The target was a CopG-family ribbon-helix-helix protein from Sporolituus thermophilus, or possibly one domain of it.

Target sequence: MEEKVSFRVTAEQKNRLMRLADLTNKSLSDYARDAALSFSTNCDSDFAKIEKITNDILADIIYIKKFQYVVTRLALFIVNEYTKDSKKTMEYFHEILADANEKFDEKGE

The site was a helical surface running from target Ile62 to Asp105, with a mix of aromatic, aliphatic and charged side chains. The binder was an antibody Fv, with heavy (HC) and light (LC) chains each numbered sequentially.

Starting sequences: VH: EVQLVESGGGLVQPGGSLRLSCAASGFKIKNYDTTWVRQAPGKGLEWVSVINIFGVTDYADSVKGRFTISRHNSKNTLFLQMNSLRAEDTAVYYCARDYLFGDMDVWGQGTTVTVSS VL: DIQMTQSPSSLSASVGDRVTITCRASQSIFKFLNWYQQKPGKAPKLLIFAADNLETGAPSRFSGSGSGTDFTLTISSLQPEDFATYYCQQSNLLGESTFGQGTKLEIK

Backbone model:
Amino acid sequence: MEEKVSFRVTAEQKNRLMRLADLTNKSLSDYARDAALSFSTNCDSDFAKIEKITNDILADIIYIKKFQYVVTRLALFIVNEYTKDSKKTMEYFHEILADANEKFDEKGE
Amino acid sequence: EVQLVESGGGLVQPGGSLRLSCAASGFKIKNYDTTWVRQAPGKGLEWVSVINIFGVTDYADSVKGRFTISRHNSKNTLFLQMNSLRAEDTAVYYCARDYLFGDMDVWGQGTTVTVSS
Amino acid sequence: DIQMTQSPSSLSASVGDRVTITCRASQSIFKFLNWYQQKPGKAPKLLIFAADNLETGAPSRFSGSGSGTDFTLTISSLQPEDFATYYCQQSNLLGESTFGQGTKLEIK
Repeated sequence: MEEKVSFRVTAEQKNRLMRLADLTNKSLSDYARDAALSFSTNCDSDFAKIEKITNDILADIIYIKKFQYVVTRLALFIVNEYTKDSKKTMEYFHEILADANEKFDEKGE
Repeated sequence: EVQLVESGGGLVQPGGSLRLSCAASGFKIKNYDTTWVRQAPGKGLEWVSVINIFGVTDYADSVKGRFTISRHNSKNTLFLQMNSLRAEDTAVYYCARDYLFGDMDVWGQGTTVTVSS
Repeated sequence: DIQMTQSPSSLSASVGDRVTITCRASQSIFKFLNWYQQKPGKAPKLLIFAADNLETGAPSRFSGSGSGTDFTLTISSLQPEDFATYYCQQSNLLGESTFGQGTKLEIK
């Protein structure tokens, strides 16, 4: 015992569905039913992929920030060894950092 | 006039939660590493957590997963959210400003947290 | 994790004495070592940063030395106000930190 589902489409949409059905060796009805029933499953899979990509990007950003911090500390150490004026070196760095942060921090409100 | 002032300490039961605040004045907190350090009664100093100038956080193993450091740049305030508190978390908690070599040149007065049933 | 070991744990000395406190790291920390003074009921106070740099306002009788794993804090002529507990502290290149256990300096 089978039930029927119907919906209206434009002539262009019908032709597209028929081409897609033909490409997959399915009747129009079989193609439309299979596509509609798999939609929720495909959306869930896409969300899982997006979540994984987002988490991977976040991990890379954290790694880049850690590496940048290490380079910053090494650069400050080198400048300190050259100048032998640690307080001046750190004051200058903080002035530069504060200026950079202000220019980048339109969102830091 | 560089200053740090802690608040939010108190008595709490084991398993409870508490949120510490550290208000900064005379400098912008986002331009420095900022740190929580604690001292149990009669004991030495123990580093707890840091948030660095790039917003990267880290924690001592003893508090990892239970404590969360954060800052609110517009309020110029550092926070420590403490969850799942244990008796061994009983201490005076200090906030401090780091000068990027880990040298803590400015400290608050401390706020006392007591975890007791 | 890097372990910081201070020696001695406590020390008795007289006003005018030369005092030396040592701090050993379990692995090389280059010069990323700081020294603090703490008096009872007060927050710690930075004395020395990056192994051998005197903090602004700290008395000139304090000096630091060392690199790698072995570090020394020296008080050249002990004053009455120097009786306190002293801590070394390392900070790794990732911003993590470890304190030594402290050295209590008492009047002999």

All structures and binding effects described here were predicted by computation, and none was measured. Each step was compared with its parent sequence, the best design up to that point.

## Step 1: HC 30 and 102

HC Lys30Arg + Gly102Thr changed CDR-H1 and CDR-H3. The starting Fv could not be placed reliably on the target, so neither old residue had assignable contacts. Predicted affinity rose, and the pair became part of the parent sequence. HC Arg30 lay against target Asn101, hydrogen-bonded to it and formed a salt bridge with Asp105, while HC Thr102 only grazed target Arg73. Arginine's guanidinium suits such amide and acid partners, although the two effects were not separated.

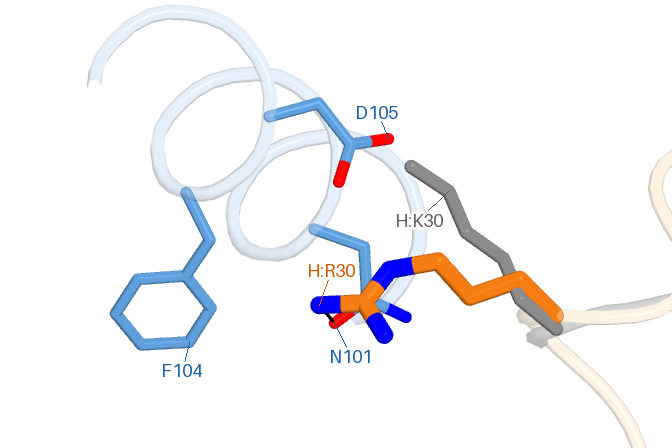
HC Lys30Arg near target Asn101, Phe104 and Asp105, with the old side chain gray, the new one orange and target residues blue. Each close-up shows one of several predicted models, with close polar atoms joined by dashes; the text goes by what most predictions agree on, which may be fewer bonds.

## Step 2: HC 99 and 101

In CDR-H3, HC Tyr99Thr + Phe101Trp replaced a tyrosine touching target Met90 and a phenylalanine resting on target Leu76 and Phe77. The variant was predicted to bind more tightly, and both substitutions were kept. HC Thr99 still met target Met90. HC Trp101 spanned target Leu76, Asn80, Ser86 and Met90 and hydrogen-bonded to the Ser86 backbone, while LC Asn53 gained a bond to that same serine. The indole, with its broad face and NH donor, plausibly suited this partly polar patch.

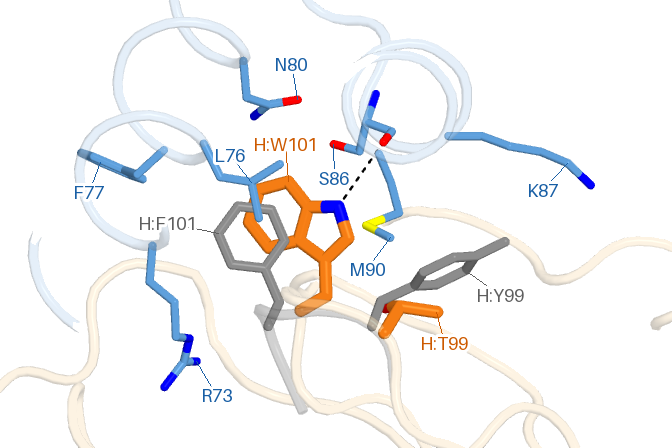
HC Tyr99Thr + Phe101Trp with target Leu76, Phe77, Asn80, Ser86 and Met90.

## Step 3: HC 101

HC Trp101Phe alone removed that indole, which had covered target Leu76, Asn80, Ser86 and Met90. Predicted affinity fell, so tryptophan stayed. Phenylalanine reached the same residues but could not bond to the target Ser86 backbone, and LC Ser91 also lost a hydrogen bond to target Arg73. Aromatic packing alone was apparently not enough.

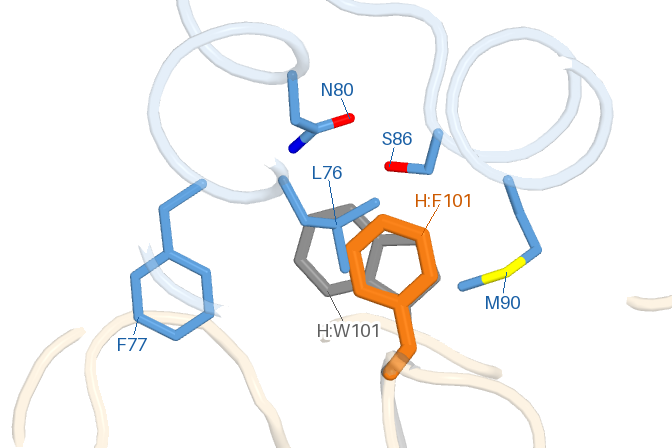
HC Trp101Phe among target Leu76, Phe77, Asn80, Ser86 and Met90.

## Step 4: HC 53 and 101

HC Ile53Leu + Trp101Phe exchanged both the tryptophan bonded to target Ser86 and a CDR-H2 isoleucine lying against target Tyr69 and Leu97. The pair was predicted to bind more weakly and was dropped. Leucine preserved the isoleucine's contacts, while phenylalanine added target Phe77 but again lacked the hydrogen bond. Given step 3, the ring change could account for the decline.

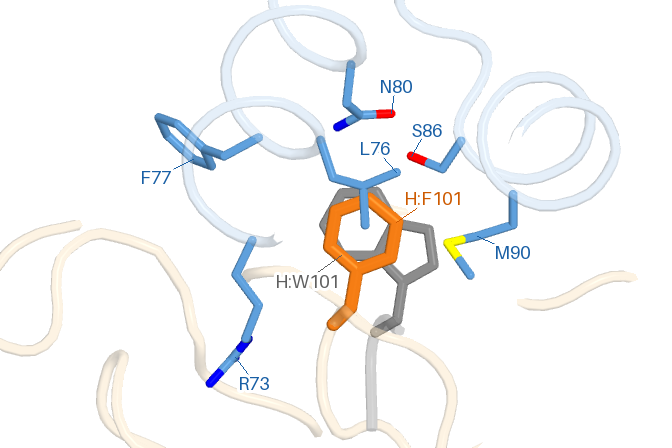
HC Trp101Phe with target Arg73, Leu76, Phe77, Asn80, Ser86 and Met90.

## Step 5: LC 95

LC Gly95Asn added a side chain in CDR-L3, where glycine had only brushed target Tyr69 and Arg73. Predicted affinity was essentially unchanged, and glycine remained. The asparagine settled against target Tyr69 as HC Ile53 lost touch with it, so one contact may simply have replaced another.

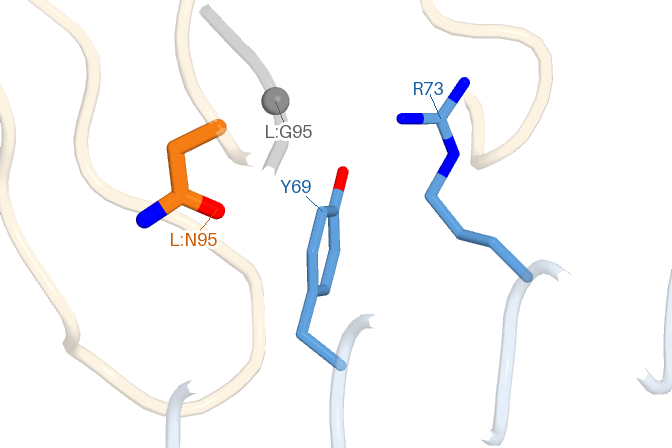
LC Gly95Asn beside target Tyr69 and Arg73.

## Step 6: LC 94

The neighboring CDR-L3 leucine, in contact with target Val70, was enlarged by LC Leu94Trp. Predicted affinity held level, and the parent sequence stood. Tryptophan reached target Lys66 as well as Val70, suggesting that this spot had room for bulk but little to offer it.

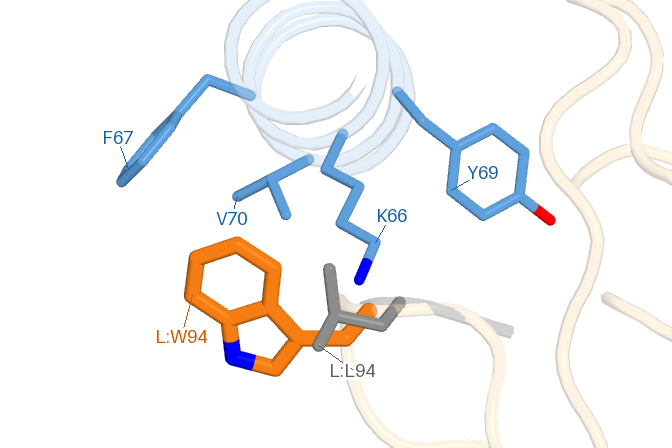
LC Leu94Trp near target Lys66, Phe67, Tyr69 and Val70.

## Step 7: HC 30 and LC 49

This step combined HC Arg30Ser + LC Phe49Met. In the parent model the arginine rested on target Asn101, and the framework phenylalanine on target Ser86 and Lys87. The combination lowered predicted affinity and was discarded. HC Ser30 held target Asn101 only through a backbone hydrogen bond, and LC Met49 touched only target Lys87. Both gave up some packing, and either could have been responsible.

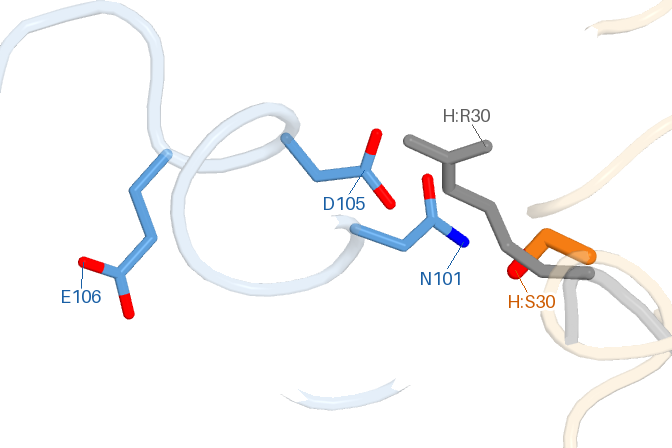
HC Arg30Ser facing target Asn101, Asp105 and Glu106.

## Step 8: HC 33 and 56

HC Asp33Ala + Val56Tyr replaced a CDR-H1 aspartate that touched and hydrogen-bonded to target Tyr69, and a CDR-H2 valine set against target Lys65 and Lys66. Predicted affinity fell sharply, and neither was retained. No dependable binding arrangement emerged. Alanine could not make the aspartate's bond, and tyrosine may have been too large for the valine's place, but their shares of the loss were unknown.

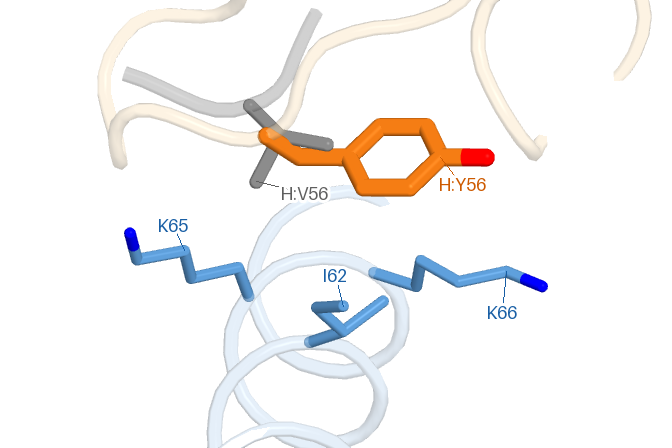
HC Val56Tyr with target Ile62, Lys65 and Lys66.

## Step 9: LC 53

In CDR-L2, LC Asn53Ser shortened a residue that hydrogen-bonded to target Ser86. This variant was predicted to bind more tightly and became the parent sequence. Serine kept the bond, and elsewhere HC Thr102 gained one to target Arg73. The shorter side chain may have let the Fv settle more favorably, though the local contacts did not explain the gain.

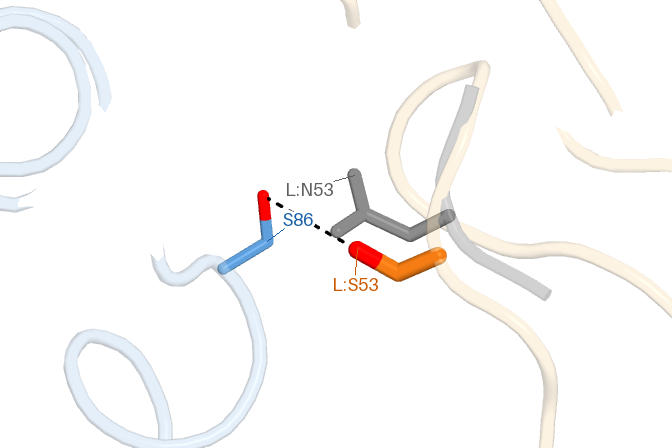
LC Asn53Ser next to target Ser86.

## Step 10: HC 56

HC Val56Glu put an acid in place of the valine lying against target Lys65 and Lys66. The result was a steep fall in predicted affinity, and valine stayed. Despite the apparent charge match, the Fv could no longer be positioned with confidence. Valine probably fitted against the lysines' hydrocarbon stems in a way that a longer, polar side chain could not, which would also fit the tyrosine in step 8.

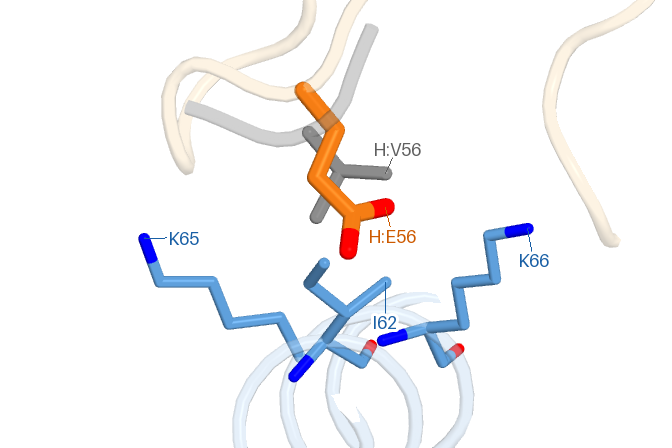
HC Val56Glu with target Ile62, Lys65 and Lys66.

## Step 11: HC 99 and LC 92

HC Thr99Gly + LC Asn92Asp altered the threonine touching target Met90 and a CDR-L3 asparagine whose backbone bonded to target Arg73. The design was predicted to bind more weakly and was set aside. LC Asp92 preserved the backbone bond, but HC Gly99 made no lasting contact, HC Leu100 changed partners and HC Trp101 lost target Leu76. Glycine may have loosened CDR-H3.

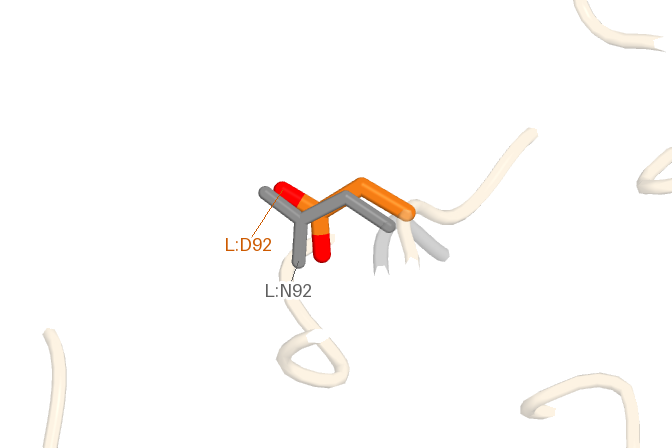
LC Asn92Asp, with no target residue close enough to be drawn.

## Step 12: HC 52 and 102

HC Asn52Lys + Thr102His enlarged a CDR-H2 asparagine resting on target Tyr69 and the threonine bonded to target Arg73. Predicted affinity fell a long way, leaving the parent sequence in place. Lysine still touched target Tyr69, while histidine bonded to Tyr69 and leaned on Arg73. These contacts did not account for so large a loss. Crowding, or added positive charge near the target's basic residues, may have contributed.

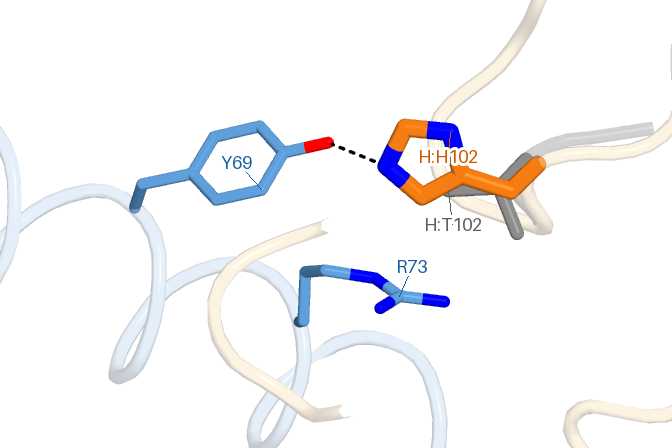
HC Thr102His beside target Tyr69 and Arg73.

## Step 13: HC 102

HC Thr102Gly restored the starting residue, removing the side chain of the threonine bonded to target Arg73. Predicted affinity rose, and glycine was carried forward. It scarcely met target Arg73, but the HC Trp101 backbone now bonded to that arginine, HC Leu100 traded target Thr72 for Leu97, and LC Phe32 reached target Phe77. Glycine's small size and flexibility probably let the loop seat better. In hindsight, HC Arg30 was the likelier source of the gain in step 1.

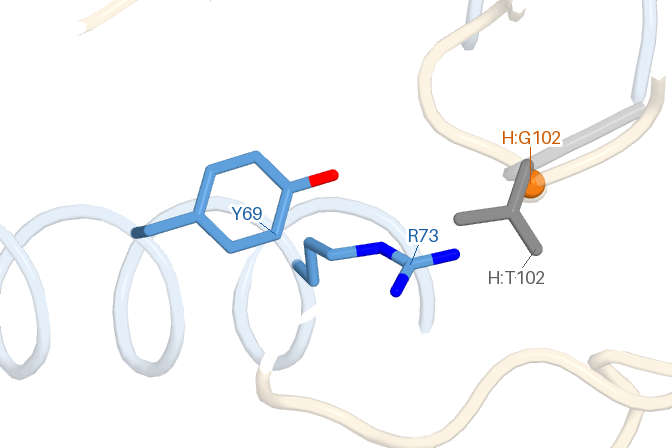
HC Thr102Gly beside target Tyr69 and Arg73.

## Step 14: HC 34 and LC 92

HC Thr34Ser + LC Asn92Asp paired a CDR-H1 position lacking any stable target contact with the asparagine whose backbone bonded to target Arg73. Predicted affinity barely moved, and the pair was not adopted. Serine also stayed clear of the target, and aspartate kept the backbone bond, which needs no particular side chain. HC Leu100 shifted from target Leu97 toward Thr72 and His94. This tolerance of aspartate pointed to HC Thr99Gly as the likelier cost in step 11.

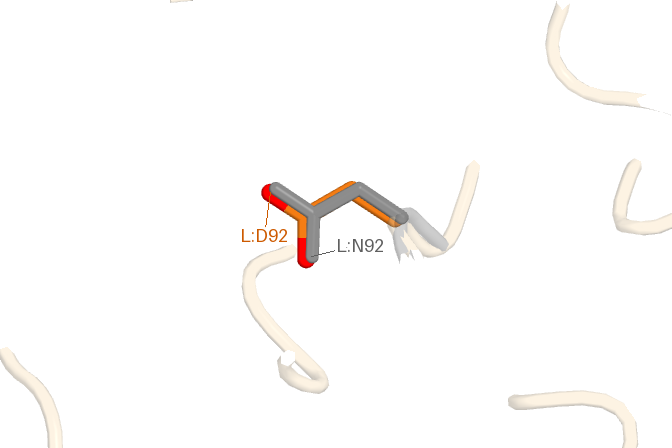
LC Asn92Asp, with no target residue within drawing distance.

## Step 15: LC 30

In CDR-L1, LC Phe30Leu replaced a ring lying against target Phe77. The variant was predicted to bind about as tightly as the parent sequence, which was retained. Leucine maintained the contact, and HC Leu100 shifted as in step 14. A nonpolar side chain seemed sufficient here, aromatic or not.

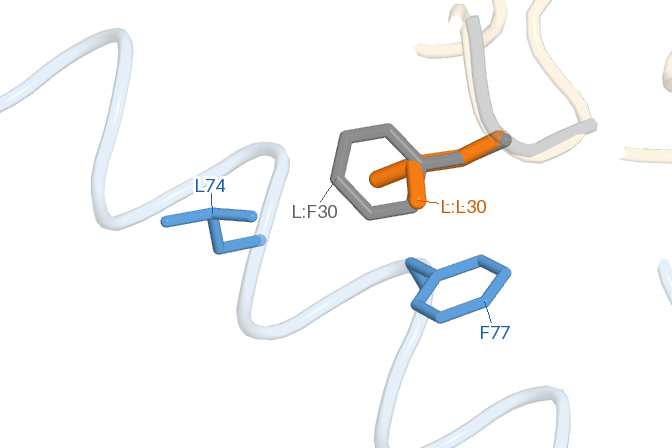
LC Phe30Leu near target Leu74 and Phe77.

## Step 16: HC 101

HC Trp101Phe was tried in the updated parent sequence, where tryptophan covered target Leu76, Asn80, Ser86 and Met90 and bonded to both Arg73 and the Ser86 backbone. Predicted affinity fell heavily, and tryptophan was kept. Phenylalanine retained the packing and the backbone bond to target Arg73, but not the bond to Ser86. Farther off, HC Arg30 lost a backbone bond to target Asn101, HC Phe54 left target Leu97 and LC Lys31 left target Phe77. The indole may therefore have helped position the whole Fv.

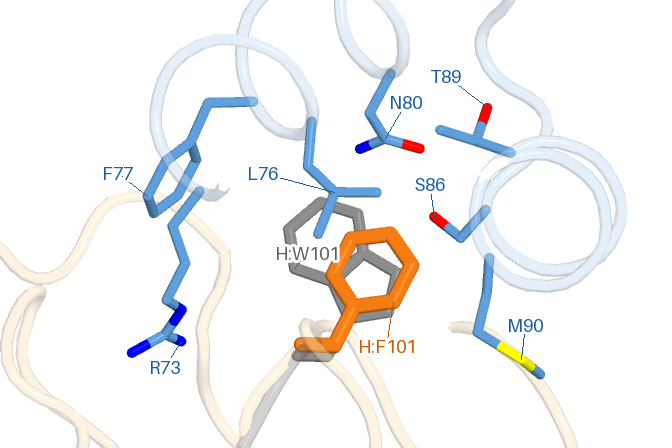
HC Trp101Phe with target Arg73, Leu76, Asn80, Ser86 and Met90.

## Step 17: HC 34

HC Thr34Ser alone trimmed a methyl group from a residue with no persistent target contact. There was no appreciable change in predicted affinity, and threonine remained. Serine likewise stayed off the target, and HC Leu100 made the shift seen in steps 14 and 15, apparently at no net cost.

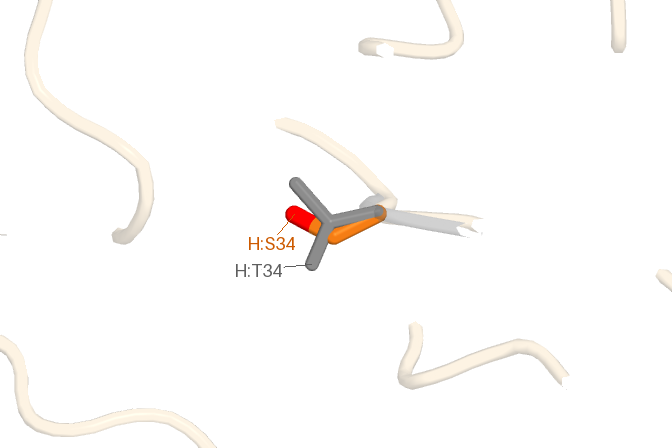
HC Thr34Ser, with no target residue near enough to be shown.

## The resulting design

The best design came from step 13 and carried HC Lys30Arg + Tyr99Thr + Phe101Trp and LC Asn53Ser. It was predicted to bind far more tightly than the starting Fv, with moderate confidence in the modelled interface.

Final sequences: VH: EVQLVESGGGLVQPGGSLRLSCAASGFKIRNYDTTWVRQAPGKGLEWVSVINIFGVTDYADSVKGRFTISRHNSKNTLFLQMNSLRAEDTAVYYCARDTLWGDMDVWGQGTTVTVSS VL: DIQMTQSPSSLSASVGDRVTITCRASQSIFKFLNWYQQKPGKAPKLLIFAADSLETGAPSRFSGSGSGTDFTLTISSLQPEDFATYYCQQSNLLGESTFGQGTKLEIK

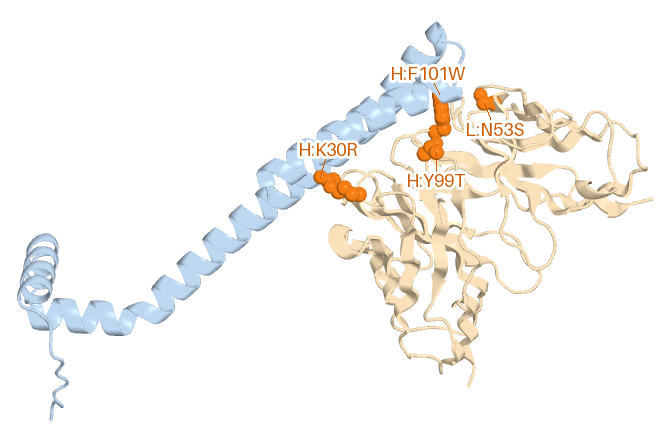
The final complex, with the target pale blue, the binder pale orange and side chains that differ from the start as orange spheres.

## What the predictions favored

The clearest preference was for tryptophan at HC 101, covering target Leu76, Asn80, Ser86 and Met90 and bonding to the Ser86 backbone. Around it, the predictions favored glycine at HC 102, which seemed to let the loop backbone engage target Arg73, and a small hydrogen-bonding serine at LC 53. A compact, nonpolar valine suited HC 56, against target Lys65 and Lys66.

Less direct evidence, from paired substitutions, supported arginine at HC 30 for target Asn101 and Asp105, threonine at HC 99 for target Met90, aspartate at HC 33 for target Tyr69, and phenylalanine at LC 49. Nonpolar HC Ile53, Phe54 and Leu100 converged on target Leu97, while CDR-L1 covered target Phe77. HC 34 and LC 30, 92, 94 and 95 accepted changes without predicted benefit.

The predictions argued against phenylalanine at HC 101 and glutamate at HC 56, and, less directly, against glycine at HC 99 and enlarging HC 52 and 102 together. Neither an extra contact nor an opposite charge was in itself enough to raise predicted affinity.